# Designing a minibinder for a JAB domain-containing protein from Streptomycetaceae

Target sequence: MNPQAVTTVRLTPAAAHTITTELRTADHTTETGGILLGHHSADVATIHHAGTPGPAAVRTPTYFLRDRAHAQMLADQAFAADSSVWIGEWHTHPTGRVAPSARDATTYQQLLSDPELGFTSVVALILAKRDGQWTGAAWAAHDGGIAPAALELLKPHPENEATGRPR

Starting binder: MSIYRKRLKKFLELEEFFGEFFEKFKDLDEELDDYFDKKGFTFENFDFAEFIKEFAGNPDLLFLFFMLFFSDPFFELISSFLK

Computed backbone of the complex, before any changes:
Amino acid sequence: MNPQAVTTVRLTPAAAHTITTELRTADHTTETGGILLGHHSADVATIHHAGTPGPAAVRTPTYFLRDRAHAQMLADQAFAADSSVWIGEWHTHPTGRVAPSARDATTYQQLLSDPELGFTSVVALILAKRDGQWTGAAWAAHDGGIAPAALELLKPHPENEATGRPR
Amino acid sequence: MSIYRKRLKKFLELEEFFGEFFEKFKDLDEELDDYFDKKGFTFENFDFAEFIKEFAGNPDLLFLFFMLFFSDPFFELISSFLK
Repeated sequence: MNPQAVTTVRLTPAAAHTITTELRTADHTTETGGILLGHHSADVATIHHAGTPGPAAVRTPTYFLRDRAHAQMLADQAFAADSSVWIGEWHTHPTGRVAPSARDATTYQQLLSDPELGFTSVVALILAKRDGQWTGAAWAAHDGGIAPAALELLKPHPENEATGRPR
Repeated sequence: MSIYRKRLKKFLELEEFFGEFFEKFKDLDEELDDYFDKKGFTFENFDFAEFIKEFAGNPDLLFLFFMLFFSDPFFELISSFLK
């Protein structure tokens, strides 16, 4: 077992908003998705920003290719904003499966096997619509495996302020 | 180029490469997905010997699988199949 394997994926309200906004506007007969930007510390991956496909994305029911320039721009913007780095990707499966495909698994394995990248973990967030309802699962790929991870949706920062009592 | 930009660049390149590859080998893509779905999806429990037995009559699929999962020079070899 990899002691630094991701077991929990945390999704900020901003990242969740981007994903749900794309889900509302996308044609669910094709894949859509984006990159995931954030931090990995210990066994937790925190997703601060989610990408969108970009204007040059290619989408079919079985083939989704992100706009490369758009994705790179989003990563640069996230790093400038809060030092977030690329940690994974999200996409939908029109088939209803919330697990990575063989193509997804192959991509993750090639990233993890490249010693020049030093990549120990890739996060995947896979979403599917079943019976009119979106469901999803988080996954962590490591050298030798892909395992489910717990998905936590972080709450927005409360705007509760202590109010002075008139007294 | 920072390591984080290199990682993302490699991901985007692999996505395009595998997209083009599986477009040319559509039946193999479906066979792999069906097999992974039947076995439950986890590399931790993946039985390579059982996979080889099940697909022994499909040498293109076996070749693809071994190159995809076992080779750092995989990208260059598979590129020659797409050119």

Every structure and outcome here is computed, and none is measured.

## F to Q at position 18, F to W at position 41

How does this mutant compare with the starting binder, the first incumbent?

Result: It is predicted to bind worse. Binder F18 rests against target R103, T106, T107 and Q110, whereas Q18 keeps only T106 and a hydrogen bond to Q110. Binder W41 loses the loop's hold on target P100 and I146. Either loss could be responsible.

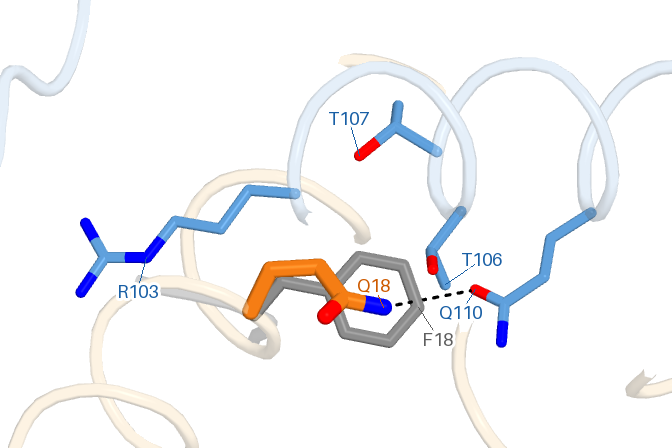
F to Q at position 18 near target R103, T106, T107 and Q110, with the old side chain gray, the new one orange and target residues blue. Here and below, any dashes link polar atoms that lie close in one sampled model; the description keeps to bonds found in a majority of the models.

## L to F at position 12, F to I at 25, F to L at 81

What do these aliphatic and aromatic swaps do?

Result: Predicted affinity falls. In helix 1, binder F12 adds target R66 to leucine's partners, R68 and A71. Positions 25 and 81 make no lasting target contact, and the contacts leave the decline unexplained.

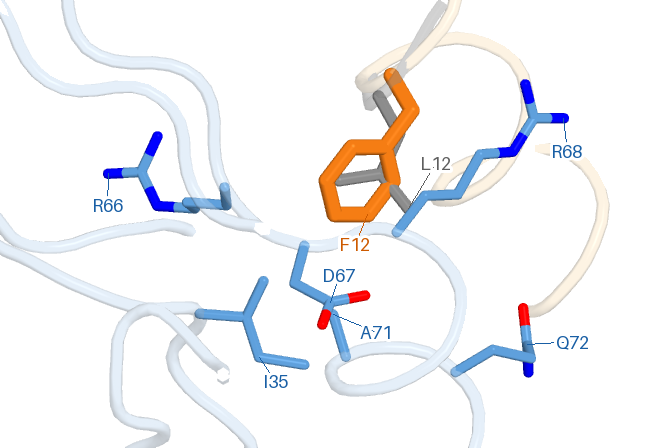
L to F at position 12, with target R66, R68 and A71.

## G to Q at position 19

What happens when glycine gives way to a side chain?

Result: The prediction is about level. Binder G19 only grazes target Y63 and R103. Q19 leans on both and hydrogen-bonds to R103 and the target's F64 backbone, yet earns no advantage.

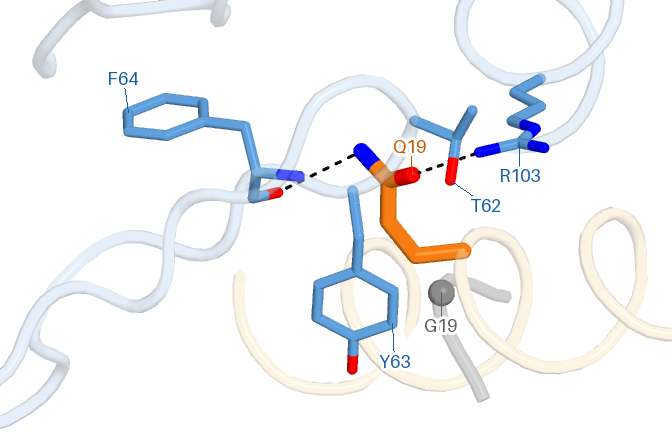
G to Q at position 19, with target Y63, F64 and R103.

## Y to L at position 4, L to F at 12, E to S at 76

How does this combination fare?

Result: It underperforms in silico. Binder L4 reaches target A75 and W86 besides V85, F12 spreads onto target R66 and D67, and position 76 stays off the interface. F12 recurs in losing mutants, so its bulk is suspect, though never tested alone.

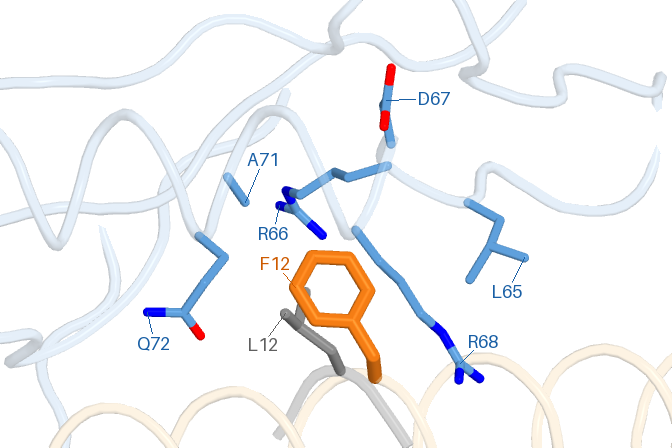
L to F at position 12, with target R66, D67, R68 and A71.

## G to Q at position 19, E to S at 76

What does pairing these substitutions do?

Result: Predicted binding hardly moves. Binder Q19 repeats its earlier contacts, and S76, in helix 5, engages the target no more than glutamate does.

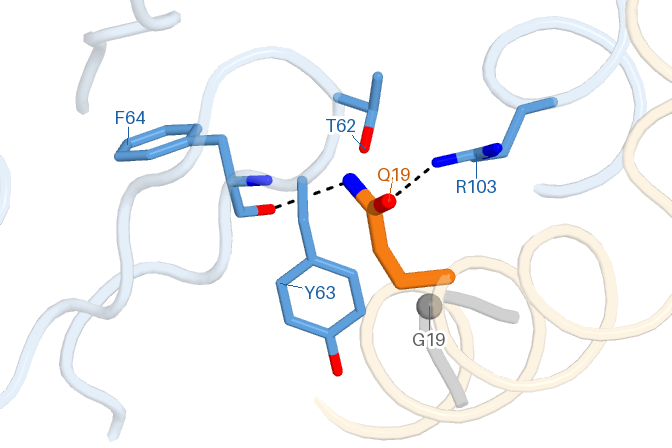
G to Q at position 19, with target T62, Y63, F64 and R103.

## R to T at position 5, E to M at 16, T to Y at 42

What follows from replacing two charges and a loop residue?

Result: The mutant roughly ties in silico. Salt bridges from binder R5 to target D76 and binder E16 to target R68 disappear, while Y42 only brushes the target. New backbone hydrogen bonds from binder F41 and F43 to target I146 and G144 may compensate.

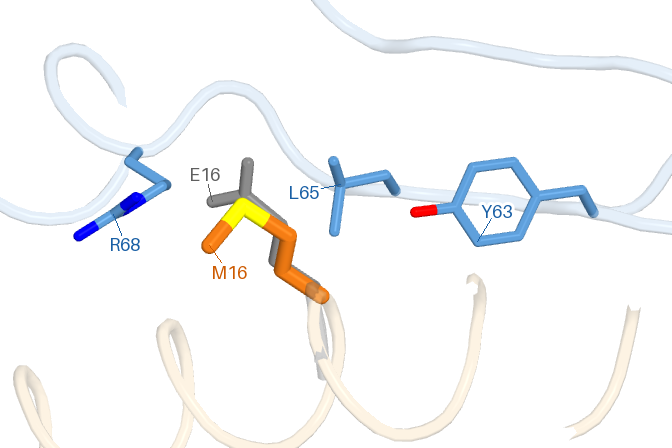
E to M at position 16, with target Y63, L65 and R68.

## Y to L at position 4

What does this substitution do alone?

Result: Predicted affinity holds steady. Binder L4 meets target V85 as tyrosine does, suggesting that this nonpolar contact needs no ring.

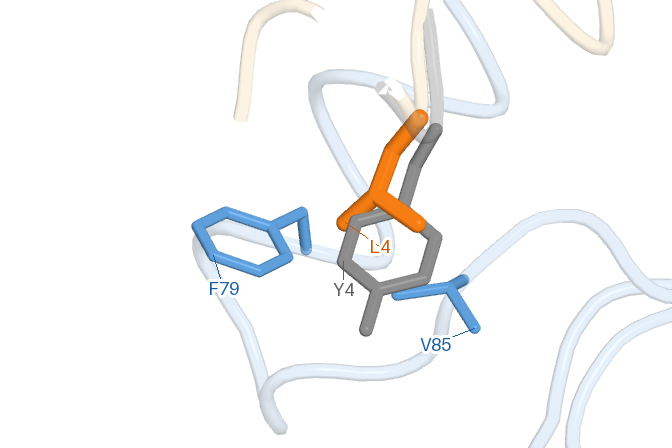
Y to L at position 4, with target F79 and V85.

## L to Y at position 8

How does tyrosine compare with leucine here?

Result: The mutant comes out behind in the prediction. Binder L8 nestles among target I35, Q72 and W86. Tyrosine may be too large or polar there, but its modelled placement is too uncertain to tell.

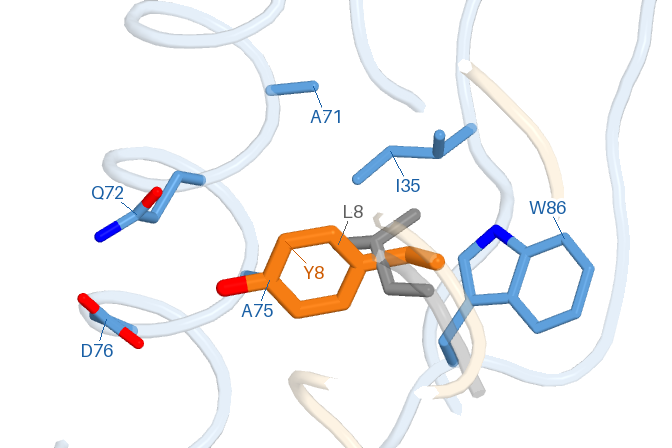
L to Y at position 8, with target I35, Q72 and W86.

## K to H at position 24

What is the effect of histidine late in helix 1?

Result: Predicted binding is essentially unchanged. Neither binder residue keeps contact with the target.

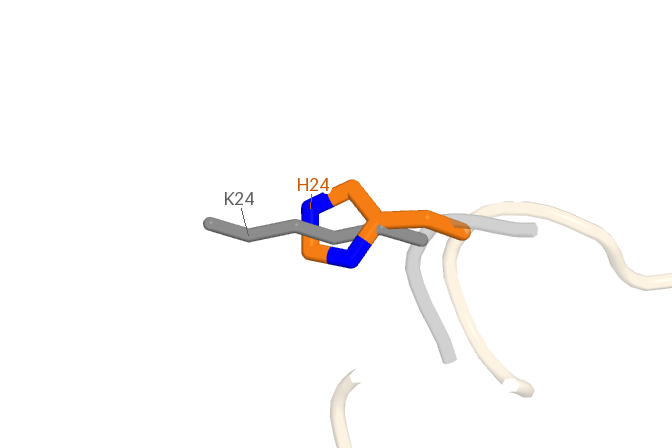
K to H at position 24, with no target residue close enough to draw.

## L to V at position 14, F to A at 22

What do two smaller side chains do?

Result: They leave predicted affinity about the same. Binder V14 retains target T107 and Q110 but loses L111, and A22 only skims target R103. Some trimming seems tolerable here.

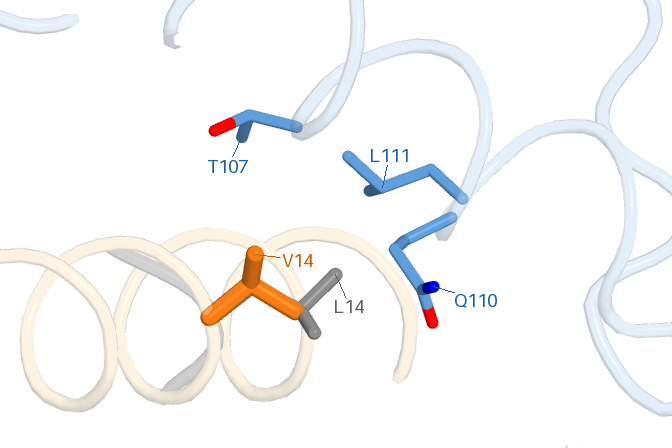
L to V at position 14, with target T107, Q110 and L111.

## Y to F at position 4, F to W at 22, D to E at 37

How do these conservative substitutions fare?

Result: The mutant keeps pace in silico. Binder F4 stays on target V85, W22 adds target A102 to R103, and E37 preserves the salt bridge with target R97. Similar chemistry appears to serve equally well.

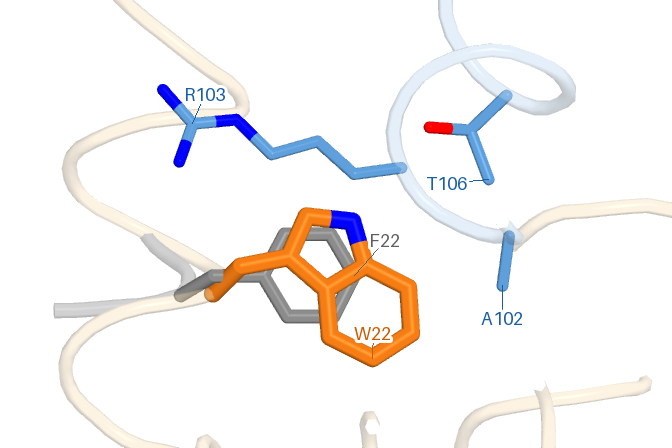
F to W at position 22, with target A102, R103 and T106.

## D to E at position 29

What does a longer acid in helix 2 do?

Result: The mutant is predicted to bind more tightly and becomes the incumbent. Binder E29 keeps the salt bridge to target R103 and now also lies against that residue, while binder E23 gains a bridge to it. The extra methylene probably helps the acid fit around the arginine.

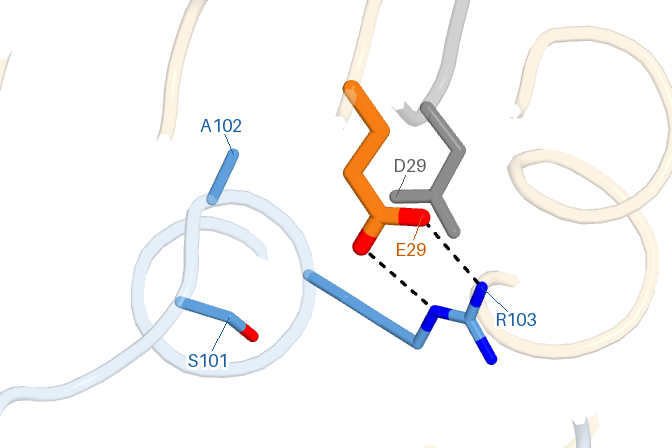
D to E at position 29, with target S101, A102 and R103.

## F to S at position 18

How does serine compare with the ring?

Result: Predicted affinity falls, so the incumbent stays. Binder S18 touches target R103 but gives up T106, T107 and Q110, and binder E23 loses its salt bridge. A small polar group probably cannot cover this face of the target's helix.

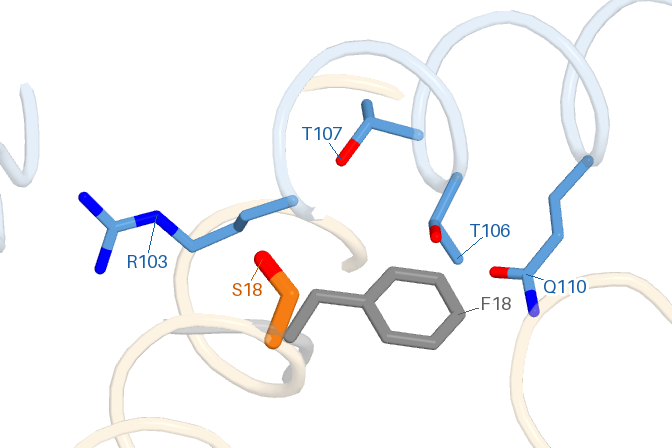
F to S at position 18, with target R103, T106, T107 and Q110.

## Y to L at position 4, E to S at 15, K to R at 38

What do these three do together?

Result: The mutant outperforms the incumbent in silico and replaces it. Binder L4 touches target F79 as well as V85, S15 surrenders glutamate's salt bridge with target R66, and R38 has no stable target partner. Elsewhere, target R103 gains hydrogen bonds with binder G19 and E29, hinting at a better overall fit. No single substitution can take the credit.

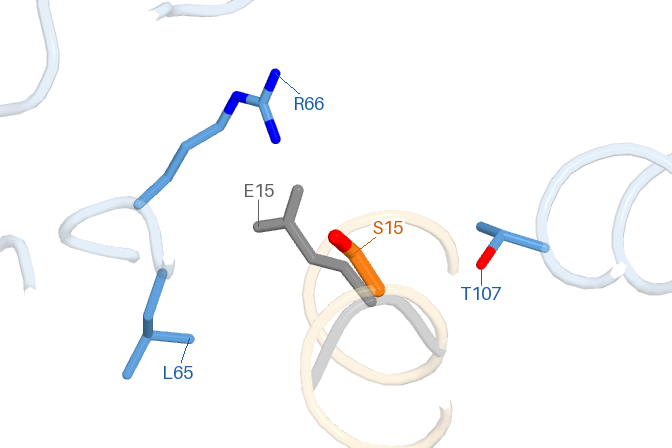
E to S at position 15, with target L65, R66 and T107.

## F to L at position 81

What does this helix 5 substitution do alone?

Result: It comes out ahead in the prediction and is carried forward. Neither binder residue holds a target contact, so the contacts offer no explanation. Its presence in an earlier losing mutant shows how combinations can mislead.

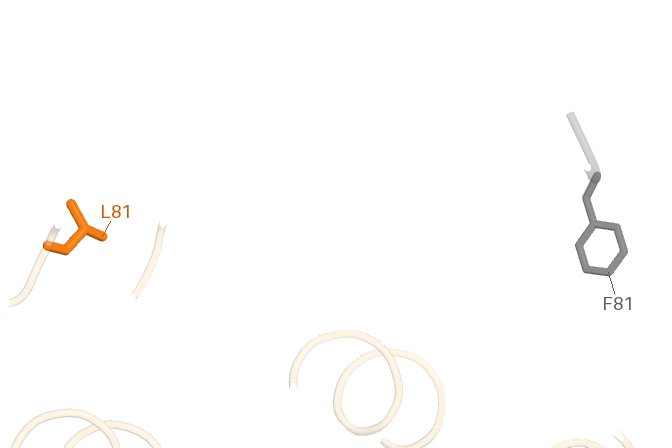
F to L at position 81, with the old binder overlaid on the new pose and no target residue close enough to draw.

## L to A at position 8, F to N at 69

What happens when two hydrophobic residues are replaced?

Result: The mutant is predicted to bind far more weakly. Binder A8 keeps target W86 but loses I35 and Q72. In helix 4, binder N69 abandons phenylalanine's contacts with target A105 and T106. Lost nonpolar burial is a likely cause, though each position's share is unknown.

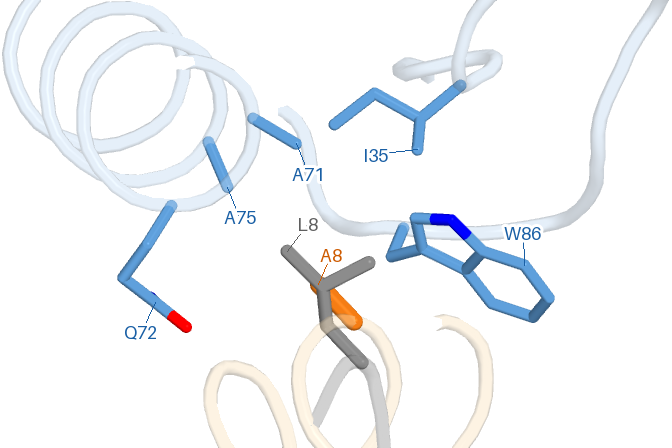
L to A at position 8, with target I35, Q72 and W86.

## R to Q at position 7, F to K at 75

What follows from removing one positive charge and adding another?

Result: Predicted affinity rises, and this mutant becomes the incumbent. Binder Q7 keeps arginine's contacts with target W86, L117 and F119, losing only the hydrogen bond to G118. Unlike F75, binder K75 meets target Q110 and hydrogen-bonds to it through its own backbone, and binder I78 joins in. Recruiting helix 5 may help, but neither substitution is tested separately.

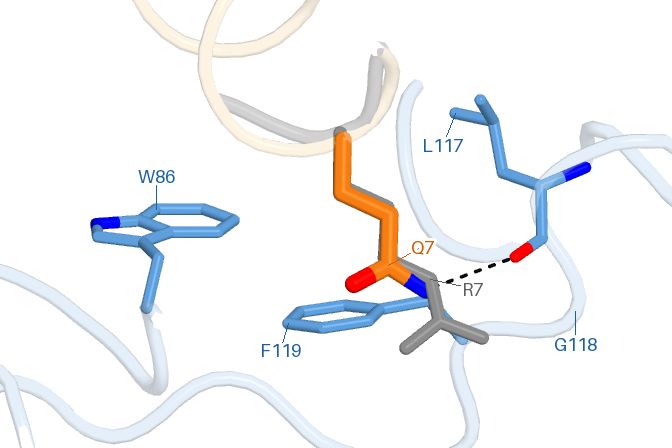
R to Q at position 7, with target W86, L117, G118 and F119.

## F to W at position 41

What does tryptophan alone do in this loop?

Result: It is predicted to bind far worse and is discarded. Binder F41 sits among target P100, A105, W139 and I146, with a backbone hydrogen bond to I146. W41 keeps none of this, and binder L32 and D33 lose contacts too. The larger ring probably does not fit.

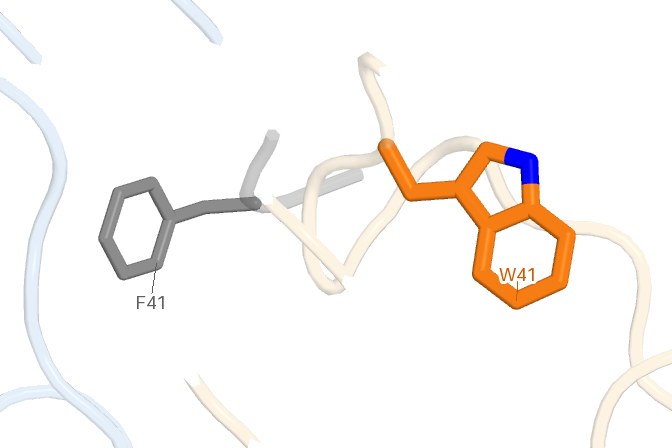
F to W at position 41, with the old binder overlaid on the new pose and no target residue close enough to draw.

## The final design

The last incumbent is the best overall, predicted to bind far better than the start, with a confidently modelled interface. Its substituted residues are L4, Q7, S15, E29, R38, K75 and L81.

Final binder: MSILRKQLKKFLELSEFFGEFFEKFKDLEEELDDYFDRKGFTFENFDFAEFIKEFAGNPDLLFLFFMLFFSDPFKELISSLLK

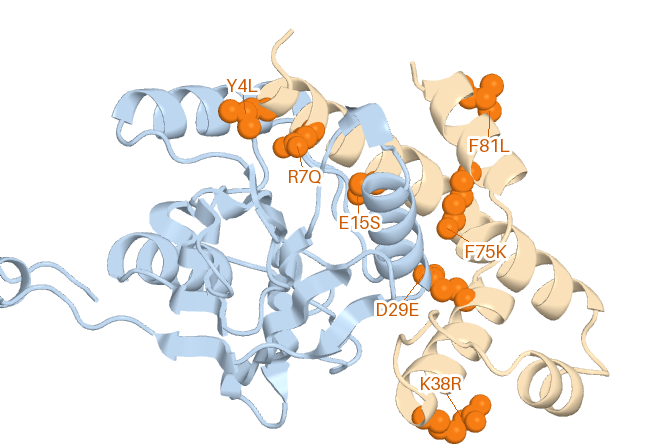
The final complex, with the target pale blue, the binder pale orange and the substituted side chains as orange spheres.

## What this target wants

The predictions favor well-fitted hydrophobic anchors on the binder: leucine at position 8 against target I35 and W86, phenylalanine at 18 across target T106, T107 and Q110, and phenylalanine at 41 beside target P100 and I146. Leucine at 12 and phenylalanine at 69 look worth keeping, on evidence from combined mutants only. Binder F11 also contacts target W86 and T107, but is never varied.

They also favor acids near the target's arginines, especially binder E29 at target R103, with D33 and D37 facing target R97. Not every salt bridge is needed, since a mutant lacking the one to target R66 comes out ahead. Binder Q7 and K75 are favored as a pair, while positions 4, 14, 19 and 22 tolerate some variety.

The predictions argue against tyrosine at binder position 8, tryptophan at 41 and small polar residues at 18, and more tentatively against alanine at 8, phenylalanine at 12 and asparagine at 69. Extra contacts alone do not ensure tighter predicted binding.